Side-chain changes in a nanobody designed against a HigA family antidote protein

The target was a bacterial addiction module antidote protein of the HigA family. Its site combined a loop near the N terminus, an acidic helix, and a second helical surface bearing hydrophobic and polar side chains.

Target sequence: MWRTTMVTKTNAYPDVAIHPGEYLTEEIEARGISQKELARRMGRPLNAINEIINGKKSITAETALQLEEVMPEIPARFWLNLETDYQLTRALINKSTKAA

Starting nanobody sequence: QVQLQESGGGLVQPGGSLRLSCAASGFTFRDYTMSWVRQAPGEGREWVSYILRRSRRTYYADSVKGRFTIARDNVKNTLYLLMDSLKSDDTAVYYCAREPRYGASLRSLSGLDVWGQGTQVTVSS

The predicted pose of the binder on its target:
């Protein structure tokens, strides 16, 4: 039986699921480019970029590589790690809610 | 030299309010996500809140939601924590901390790369 009884506060980060689109929004704003311009540079439809930014579509490896081509100082792996953290955090939240 | 310096802590009665400030220097403040983290006596560190760089999107721990407000002034390079309806459980040292720009996972306190010295908040009658 695994422990589910008490969450200690030691070195814990709260379970907050942040979609990678939040970071993408921050990054293009810092660079002064619009979603439309990002889509043009990536060779993608604007709708696809909009869905990623609004948290409706995940970042795939293909998308991460396209983002790296537009913003070379940001490794594709960074975007994939954000997606992984998001999916894992969401799963942990759902698991905790069902166990209650 | 990259530095974070907190201020504004003190002794306050339950139900009271405080405003913490964190002065940032030595880096381009507006390019970094910033966090408040607290540590109560005998406890580990607990994430309190953080704020994204330019969207002003904010996130809070459930224990402080509705009572605390994180804010930033990217012109003055200052991070704030406005604390209302303070309780004895809020007694802690409060730290501001910086997230690496393209670095470690956001789900880990060990991923915060620059920390201030902390400011003491004591809520007691």
């Amino acid at each position: 039986m695994w422990r589910t009884t008490m969450v200690t506060k030691t070195n814990a980060y709260p379970d907050v699921a942040i979609h990678p689109g939040e970071y993408l929004t921050e990054e293009i704003e810092a660079r002064g480019i619009s979603q439309k311009e990002l889509a043009r540079r990536m060779g993608r439809p604007l709708n696809a970029i909009n869905e990623i930014i609004n948290g409706k579509k995940s970042i795939t490896a293909e998308t991460a590589l396209q983002l790296e081509e537009v913003m070379p100082e940001i490794p594709a792996r960074f975007w994939l790690n954000l997606e992984t953290d998001y999916q894992l955090t969401r799963a942990l939240i759902n698991k905790s809610t069902k166990a209650a | 030299q990259v530095q974070l310096q907190e201020s504004g802590g003190g002794l306050v009665q339950p139900g009271g309010s405080l405003r913490l400030s964190c002065a940032a220097s030595g880096f381009t403040f507006r390019d970094y996500t910033m966090s408040w983290v607290r540590q109560a006596p005998g406890e580990g560190r607990e994430w309190v809140s953080y704020i994204l760089r330019r969207s002003r999107r904010t996130y809070y721990a459930d224990s402080v939601k509705g009572r605390f407000t994180i804010a930033r002034d990217n012109v003055k390079n200052t991070l704030y924590l406005l604390m209302d309806s303070l309780k004895s459980d809020d007694t802690a040292v409060y730290y501001c901390a910086r997230e690496p720009r393209y670095g470690a996972s956001l789900r880990s306190l060990s991923g915060l790369d620059v920390w201030g010295q902390g400011t003491q908040v004591t809520v007691s009658s």

Numbering ran sequentially along each chain, without an antibody scheme. All structures and binding outcomes were computed, not measured.

At the start, the binder's CDR2 loop lay against target Ile18, Glu22, Glu26 and Glu27. Its CDR3 loop reached target Ile74 and Phe78 and, along with framework Trp47, met the target loop around Tyr13. Each trial changed the best binder so far, called the reference, and was compared with it.

Trial 1 combined Arg53Pro, Arg57Lys, Pro100Ser and Arg107Tyr. Arg53 had formed salt bridges with target Glu26 and Glu27, and Arg57 with target Glu22. Pro100 had no stable contact, and Arg107 grazed target Tyr13 and Asp85. Swapping in these residues gave a weaker predicted binder. It could not be placed reliably on the target, leaving the cause unresolved.

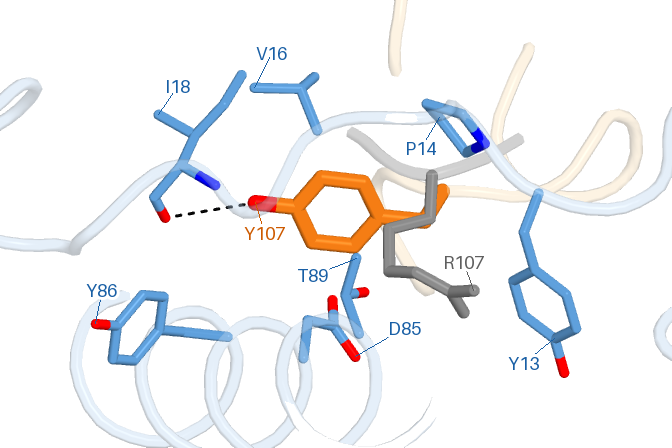
Arg107Tyr near target Tyr13, Asp85 and Thr89, with the old side chain gray, the new one orange and target residues blue. Only one of the repeated predictions is pictured each time, with dashes for its possible hydrogen bonds; the text counts only contacts that most of the models share.

Trial 2 made Arg57Asn, Arg101Tyr, Ser105Arg and Leu106Tyr. Arg57 had paired with target Glu22, Arg101 had brushed target Glu27 and Phe78, and the other two had brushed target Asp85. Under these changes, predicted binding was worse. No dependable pose emerged, although losing the positive charge opposite target Glu22 may have contributed.

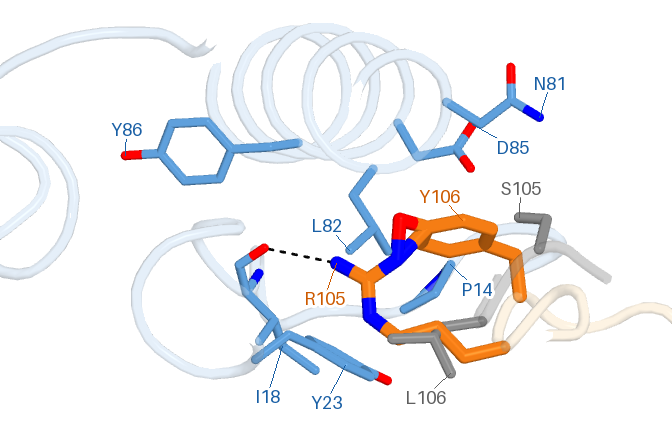
Leu106Tyr and Ser105Arg near target Tyr23, Leu82 and Asp85.

Trial 3 paired Arg53Pro, at the salt bridges to target Glu26 and Glu27, with Leu106Ser, at a marginal contact with target Asp85. When both were introduced, modelled binding weakened. The pose was uncertain, and the loss of charge could not be separated from the loss of hydrophobic bulk.

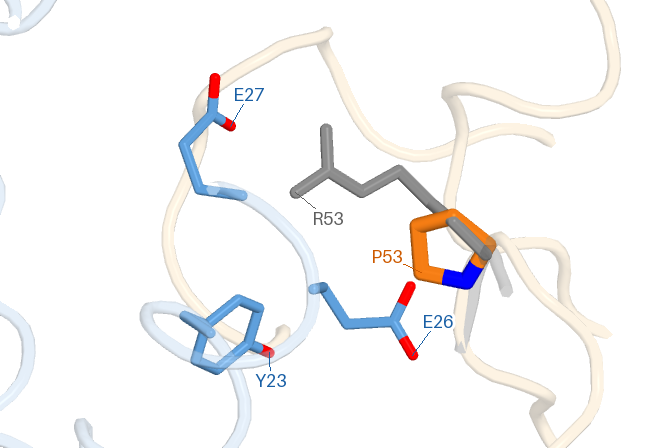
Arg53Pro, overlaid on the reference pose, near target Tyr23, Glu26 and Glu27.

Trial 4 comprised Arg56Lys, Glu99Asp, Leu106Gly and Arg107Tyr. The original residues had only skimmed the target, at its Glu26, Tyr23, Asp85 and Tyr13. Modelling suggested that the binder lost affinity. With no trustworthy placement, there were no new contacts to explain why.

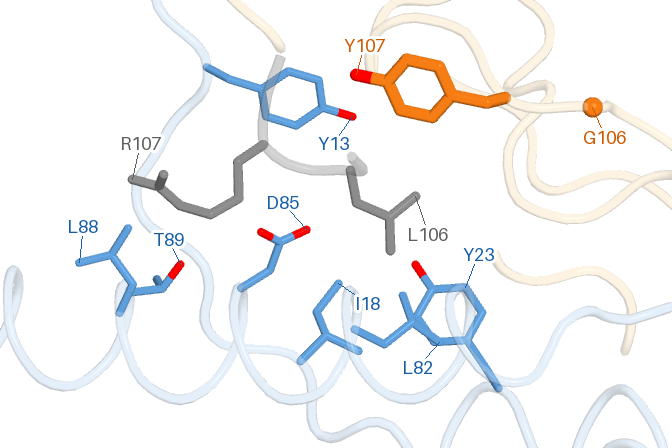
Arg107Tyr and Leu106Gly, overlaid on the reference pose, near target Tyr13, Leu82 and Asp85.

Trial 5 introduced Arg53Lys and Arg107Lys, replacing the arginines that bridged to target Glu26 and Glu27 and grazed target Tyr13 and Asp85, respectively. The computed verdict was roughly neutral for binding, and the starting design remained the reference. Lys53 kept a backbone hydrogen bond to target Glu26 but a salt bridge only to Glu27. Lys107 rested against target Tyr13 and hydrogen-bonded to Tyr23, so gains and losses may have cancelled.

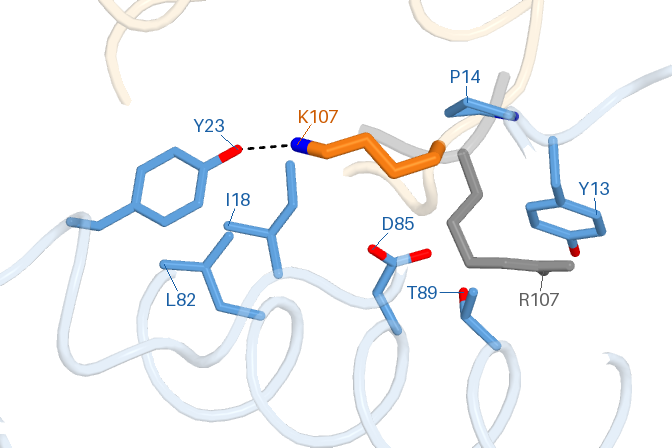
Arg107Lys near target Tyr13, Tyr23 and Asp85.

Trial 6 made Leu52Phe and Ala104Leu. Leu52 had lain against target Glu26, while Ala104 had no lasting contact. Due to these changes, the predicted interaction was reinforced, and the variant became the reference. Phe52 spread across target Ile18, Glu22, Tyr23 and Glu26. Leu104 covered target Arg77 and Phe78 and made a backbone hydrogen bond to Asn81, while binder Leu106 reached target Leu82. Fuller hydrophobic packing probably outweighed the contacts lost at binder Trp47 and Arg53, though neither change was tested alone.

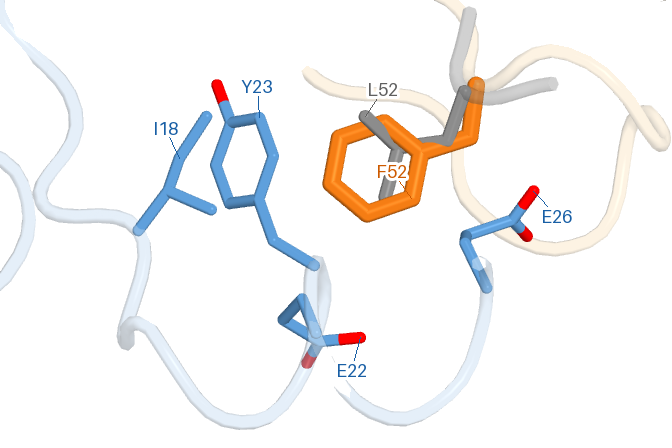
Leu52Phe near target Ile18, Glu22, Tyr23 and Glu26.

Trial 7 combined Tyr102Lys and Ser108Tyr. Tyr102 had hydrogen-bonded to target Glu27 and packed against Ile74 and Phe78, whereas Ser108 scarcely reached target Tyr13. Swapping in the pair left a far weaker predicted binder, without a reliable pose. A plausible cause was the loss of a ring that served both polar and hydrophobic partners.

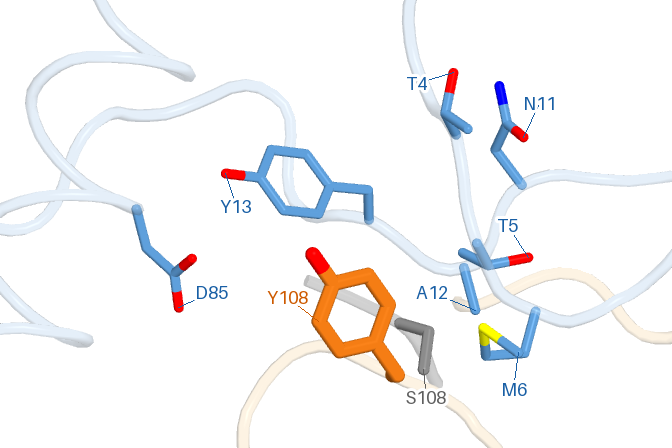
Ser108Tyr near target Asn11, Ala12 and Tyr13.

Trial 8 introduced Arg53Pro, Glu99His, Gly103Arg and Leu106Gly. Arg53 had bridged to target Glu26 and Glu27, and Leu106 had packed against target Leu82. Glu99 and Gly103 had brushed target Tyr23 and Phe78, respectively. Under these changes, computed binding was worse. The pose shifted, and of the new residues only Gly106 even grazed the target, at its Pro14. Binder Tyr50 and Tyr102 lost their hydrogen bonds to target Tyr23 and Glu27, suggesting that the cost extended beyond the changed positions.

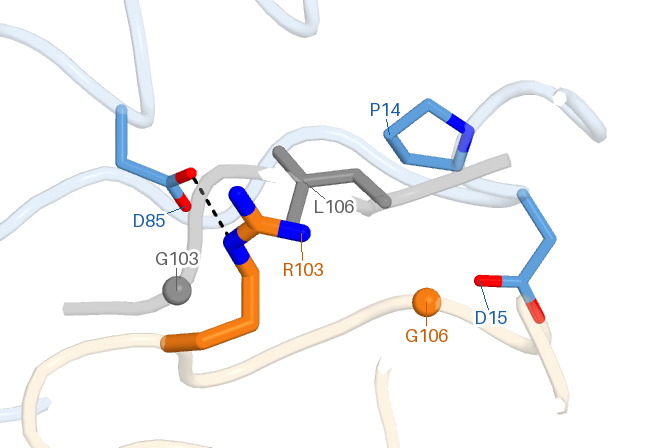
Leu106Gly and Gly103Arg near target Pro14, Asp15 and Asp85, with the reference overlaid on the new pose.

Trial 9 made Arg56Lys and Arg101Tyr. In the reference, Arg56 formed a salt bridge with target Glu29, and Arg101 lightly touched target Glu27 and Phe78. When these changes were introduced, predicted binding weakened. Neither new residue held a contact, and binder Tyr102 parted from target Glu27. These losses apparently outweighed renewed packing by binder Trp47 on target Tyr13 and relief of a like-charge approach between binder Asp62 and target Asp15.

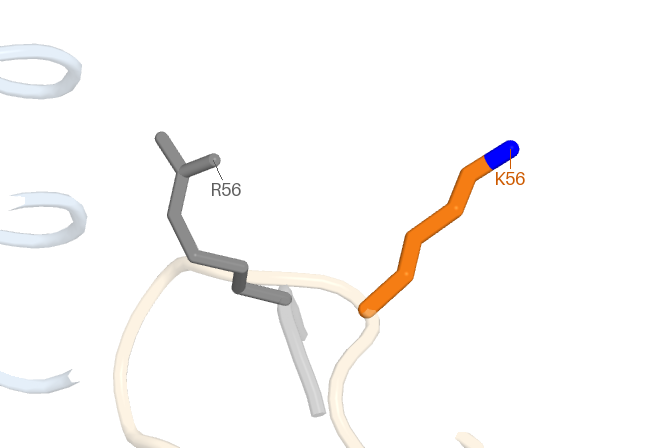
Arg56Lys, with the reference overlaid on the new pose and no target residue near enough to draw.

Trial 10 paired Tyr102Lys with Arg107Leu. Tyr102 had engaged target Glu27, Ile74 and Phe78, and Arg107 had lain against target Tyr13 and Asp85. Modelling suggested a large loss of affinity and yielded no credible pose. The similarly large loss in trial 7 pointed to the shared Tyr102Lys, without isolating it.

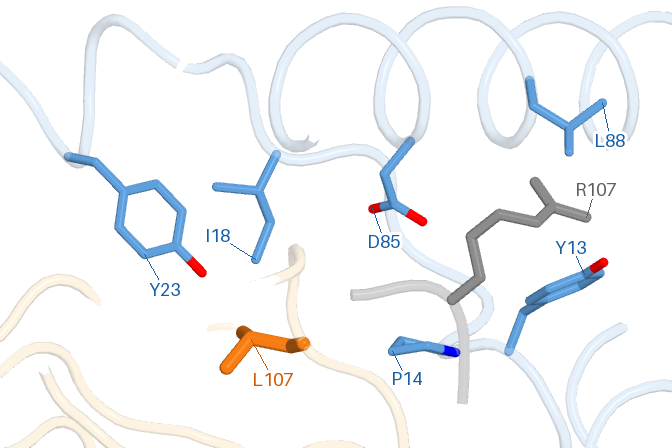
Arg107Leu, overlaid on the reference pose, near target Tyr13, Ile18 and Asp85.

Trial 11 made Arg57Lys and Gly103Ser. Arg57 had formed a salt bridge with target Glu22, and Gly103 had skimmed target Phe78. The computed verdict was stabilizing for binding, and both changes entered the reference. The new residues kept the same contacts, offering no direct explanation. The benefit may have arisen elsewhere, since binder Trp47 and Tyr50 now packed against target Tyr13, and binder Arg53 regained its backbone hydrogen bond to target Glu26.

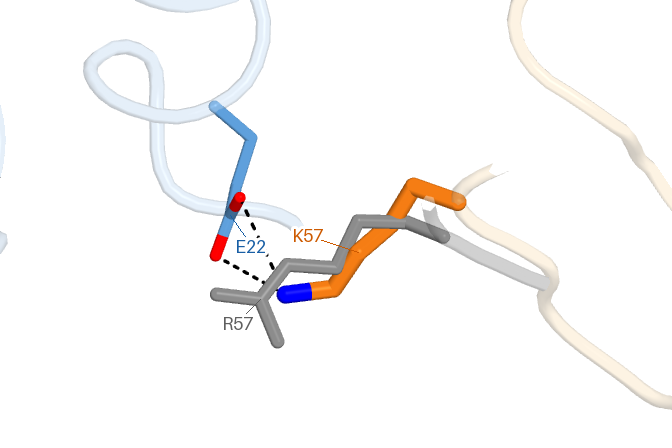
Arg57Lys beside target Glu22.

Trial 12 combined Leu106Tyr and Arg107Gly. Leu106 had rested on target Phe78 and Leu82. Arg107 had packed against target Tyr13, Ile18 and Asp85 and shared a main-chain hydrogen bond with Ala12. Due to these changes, the modelled interaction was undermined. Tyr106 contacted target Tyr23 and Leu82 but not Phe78, and Gly107 hardly reached target Tyr13. Removing the long side chain probably left that surface poorly covered.

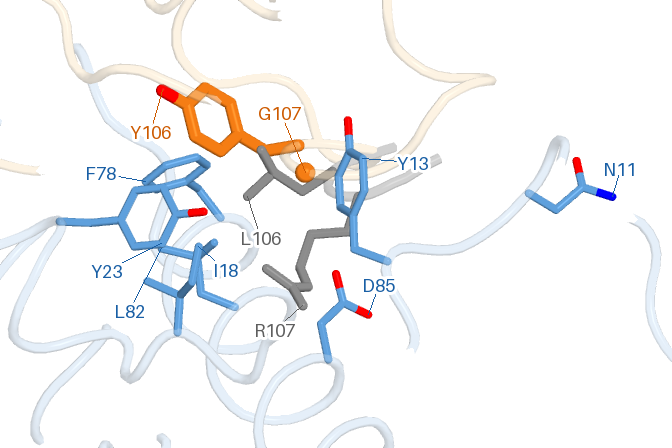
Arg107Gly and Leu106Tyr near target Tyr13, Tyr23, Phe78 and Leu82.

Trial 13 made Leu106Val and Arg107Tyr, again replacing the residues on target Phe78 and Leu82 and between target Tyr13 and Asp85. Swapping these in produced a weaker predicted binder. Tyr107 met target Tyr13, Pro14, Asp85 and Thr89 and hydrogen-bonded to the Ile18 backbone. However, Val106 touched target Tyr23 and Leu82 without Phe78, and binder Trp47 and Tyr50 left target Tyr13. The new ring's contacts seemingly did not repay these losses.

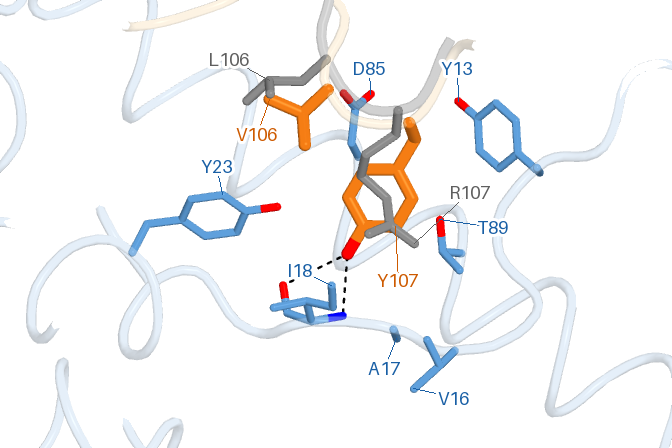
Arg107Tyr and Leu106Val near target Tyr13, Ile18, Tyr23 and Asp85.

Trial 14 introduced Arg107Leu and Leu109Val. Arg107 had spanned target Ala12, Tyr13, Ile18 and Asp85, and Leu109 had sat against target Ala12. Under these changes, predicted binding was worse. Both shorter residues made only glancing contacts, and binder Trp47 and Tyr50 again lost target Tyr13, suggesting that reach mattered along this loop.

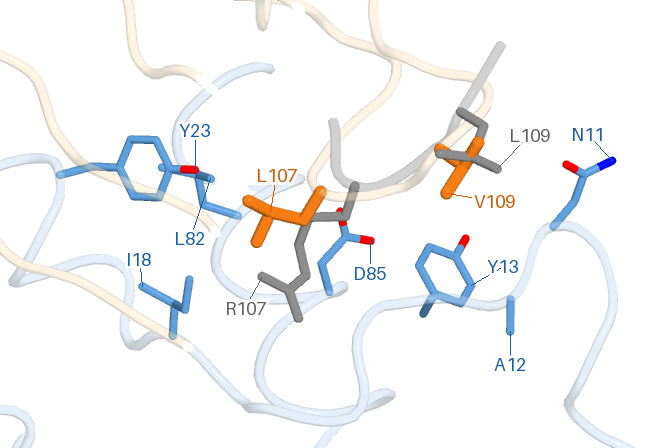
Arg107Leu and Leu109Val near target Asn11, Ala12, Tyr13 and Asp85.

Trial 15 made Arg53Tyr and Ser103Arg. Arg53 had hydrogen-bonded to target Glu26 and paired with Glu27, while Ser103 brushed target Phe78. When both were introduced, computed binding weakened. Tyr53 hydrogen-bonded to both glutamates, Arg103 formed a salt bridge with target Asp85, and binder Leu106 exchanged target Leu82 for Thr84. That displacement may have been costly, but with so much gained, the contacts did not clearly explain the result.

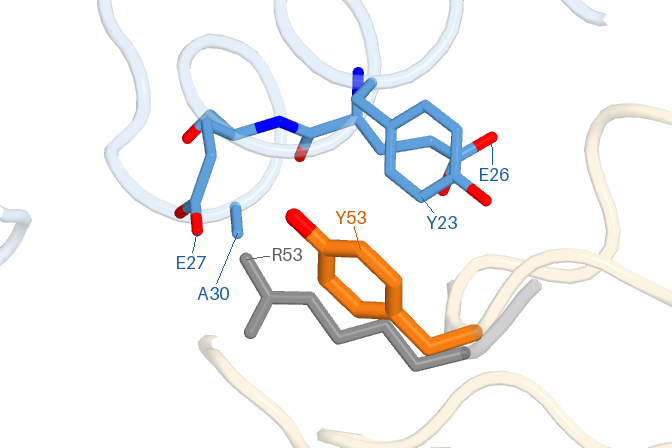
Arg53Tyr near target Glu26, Glu27 and Ala30.

Trial 16 comprised Ser35Trp in CDR1, Phe52Arg, Tyr102Leu and Arg107Leu. Ser35 had hydrogen-bonded to target Tyr13, Phe52 had covered the acidic helix, Tyr102 had linked target Glu27, Ile74 and Phe78, and Arg107 had stretched from the target loop to its Asp85. Modelling suggested that the binder lost affinity. Trp35 held no contact, Leu102 kept only the hydrophobic partners, and Leu107 moved to target Leu88. New salt bridges from binder Arg52 and Arg101 to target Glu26 and Glu27 apparently could not offset the lost hydrogen bonds and packing.

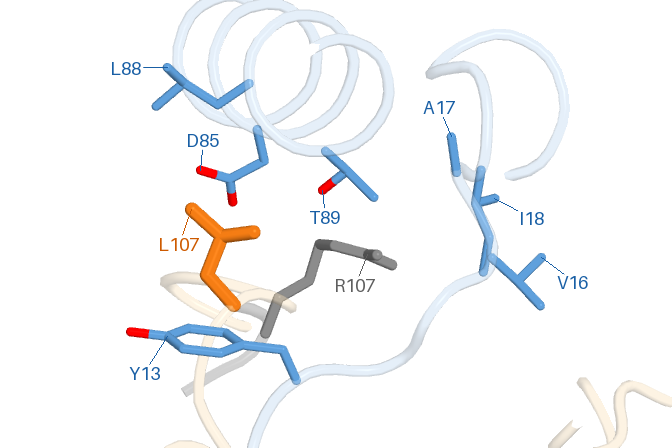
Arg107Leu near target Tyr13, Asp85 and Leu88.

Trial 17 combined Arg30Ser, Thr33Ala, Arg53Pro and Ser108Tyr. The first two, in CDR1, had no stable contacts. Arg53 had engaged target Glu26 and Glu27, and Ser108 had grazed target Ala12. Due to these changes, the predicted interaction was reinforced, and all were carried into the reference. Pro53 rested on target Glu26 without a salt bridge, Tyr108 reached target Thr10, and binder Leu106 added target Tyr23. The extra packing may have been responsible, but no single change could be credited. Both Arg53Pro and Ser108Tyr had appeared in poorer variants, so the accompanying sequence evidently mattered.

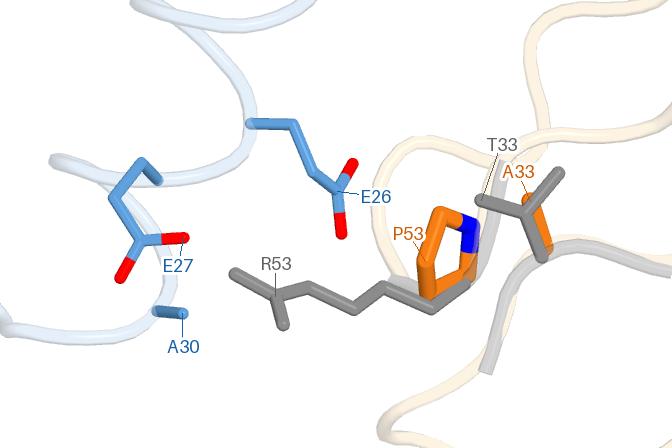
Arg53Pro and Thr33Ala near target Glu26, Glu27 and Ala30.

Trial 18 made Phe52Leu and Lys57Arg, restoring two starting residues. Phe52 had covered target Ile18, Glu22 and Tyr23, and Lys57 had paired with target Glu22. Swapping these back gave a weaker predicted binder. Arg57 kept the salt bridge, but Leu52 touched target Glu26 in place of Ile18, and binder Arg107 lost its packing against target Tyr13. This was consistent with a benefit from the aromatic ring, although the two changes were not separated.

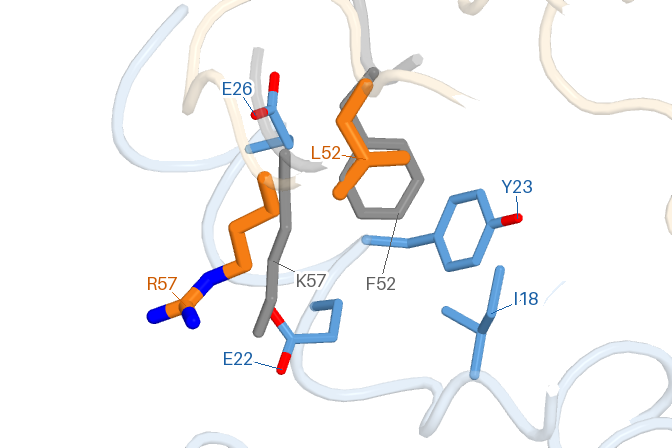
Phe52Leu and Lys57Arg near target Ile18, Glu22, Tyr23 and Glu26.

The best design overall came from trial 17 and carried Arg30Ser, Thr33Ala, Leu52Phe, Arg53Pro, Arg57Lys, Gly103Ser, Ala104Leu and Ser108Tyr. Its predicted binding was far better than that of the starting design, with moderate confidence in the modelled interface.

Final nanobody sequence: QVQLQESGGGLVQPGGSLRLSCAASGFTFSDYAMSWVRQAPGEGREWVSYIFPRSRKTYYADSVKGRFTIARDNVKNTLYLLMDSLKSDDTAVYYCAREPRYSLSLRYLSGLDVWGQGTQVTVSS

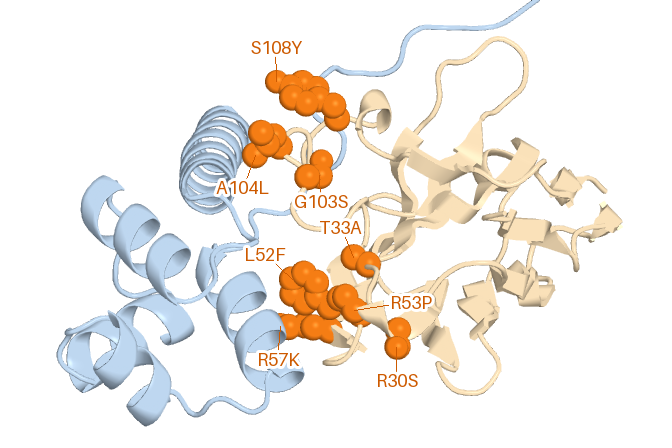
The final complex, with the target pale blue, the binder pale orange and side chains that differ from the start as orange spheres.

Overall, the predictions favored broad hydrophobic packing supported by well-placed polar contacts. In binder CDR2, this meant aromatic residues at 50, 52 and 59 around target Ile18, and a positive charge at 57, lysine in the best design, opposite target Glu22. In CDR3, they favored tyrosine at 102 to join target Glu27 with Ile74 and Phe78, and leucines at 104 and 106 around target Phe78. The target loop was best served by binder Ser35, Trp47, a long, polar Arg107, and bulky residues at 108 and 109. Binder position 53 did not require a charge, despite its acidic neighbors.

The predictions disfavored variants that replaced binder Tyr102 or Leu106, put an uncharged residue at 107, or loosened the packing around target Tyr13, and added salt bridges did not rescue them. Because changes were always made in groups, these preferences remained inferences about combinations of residues.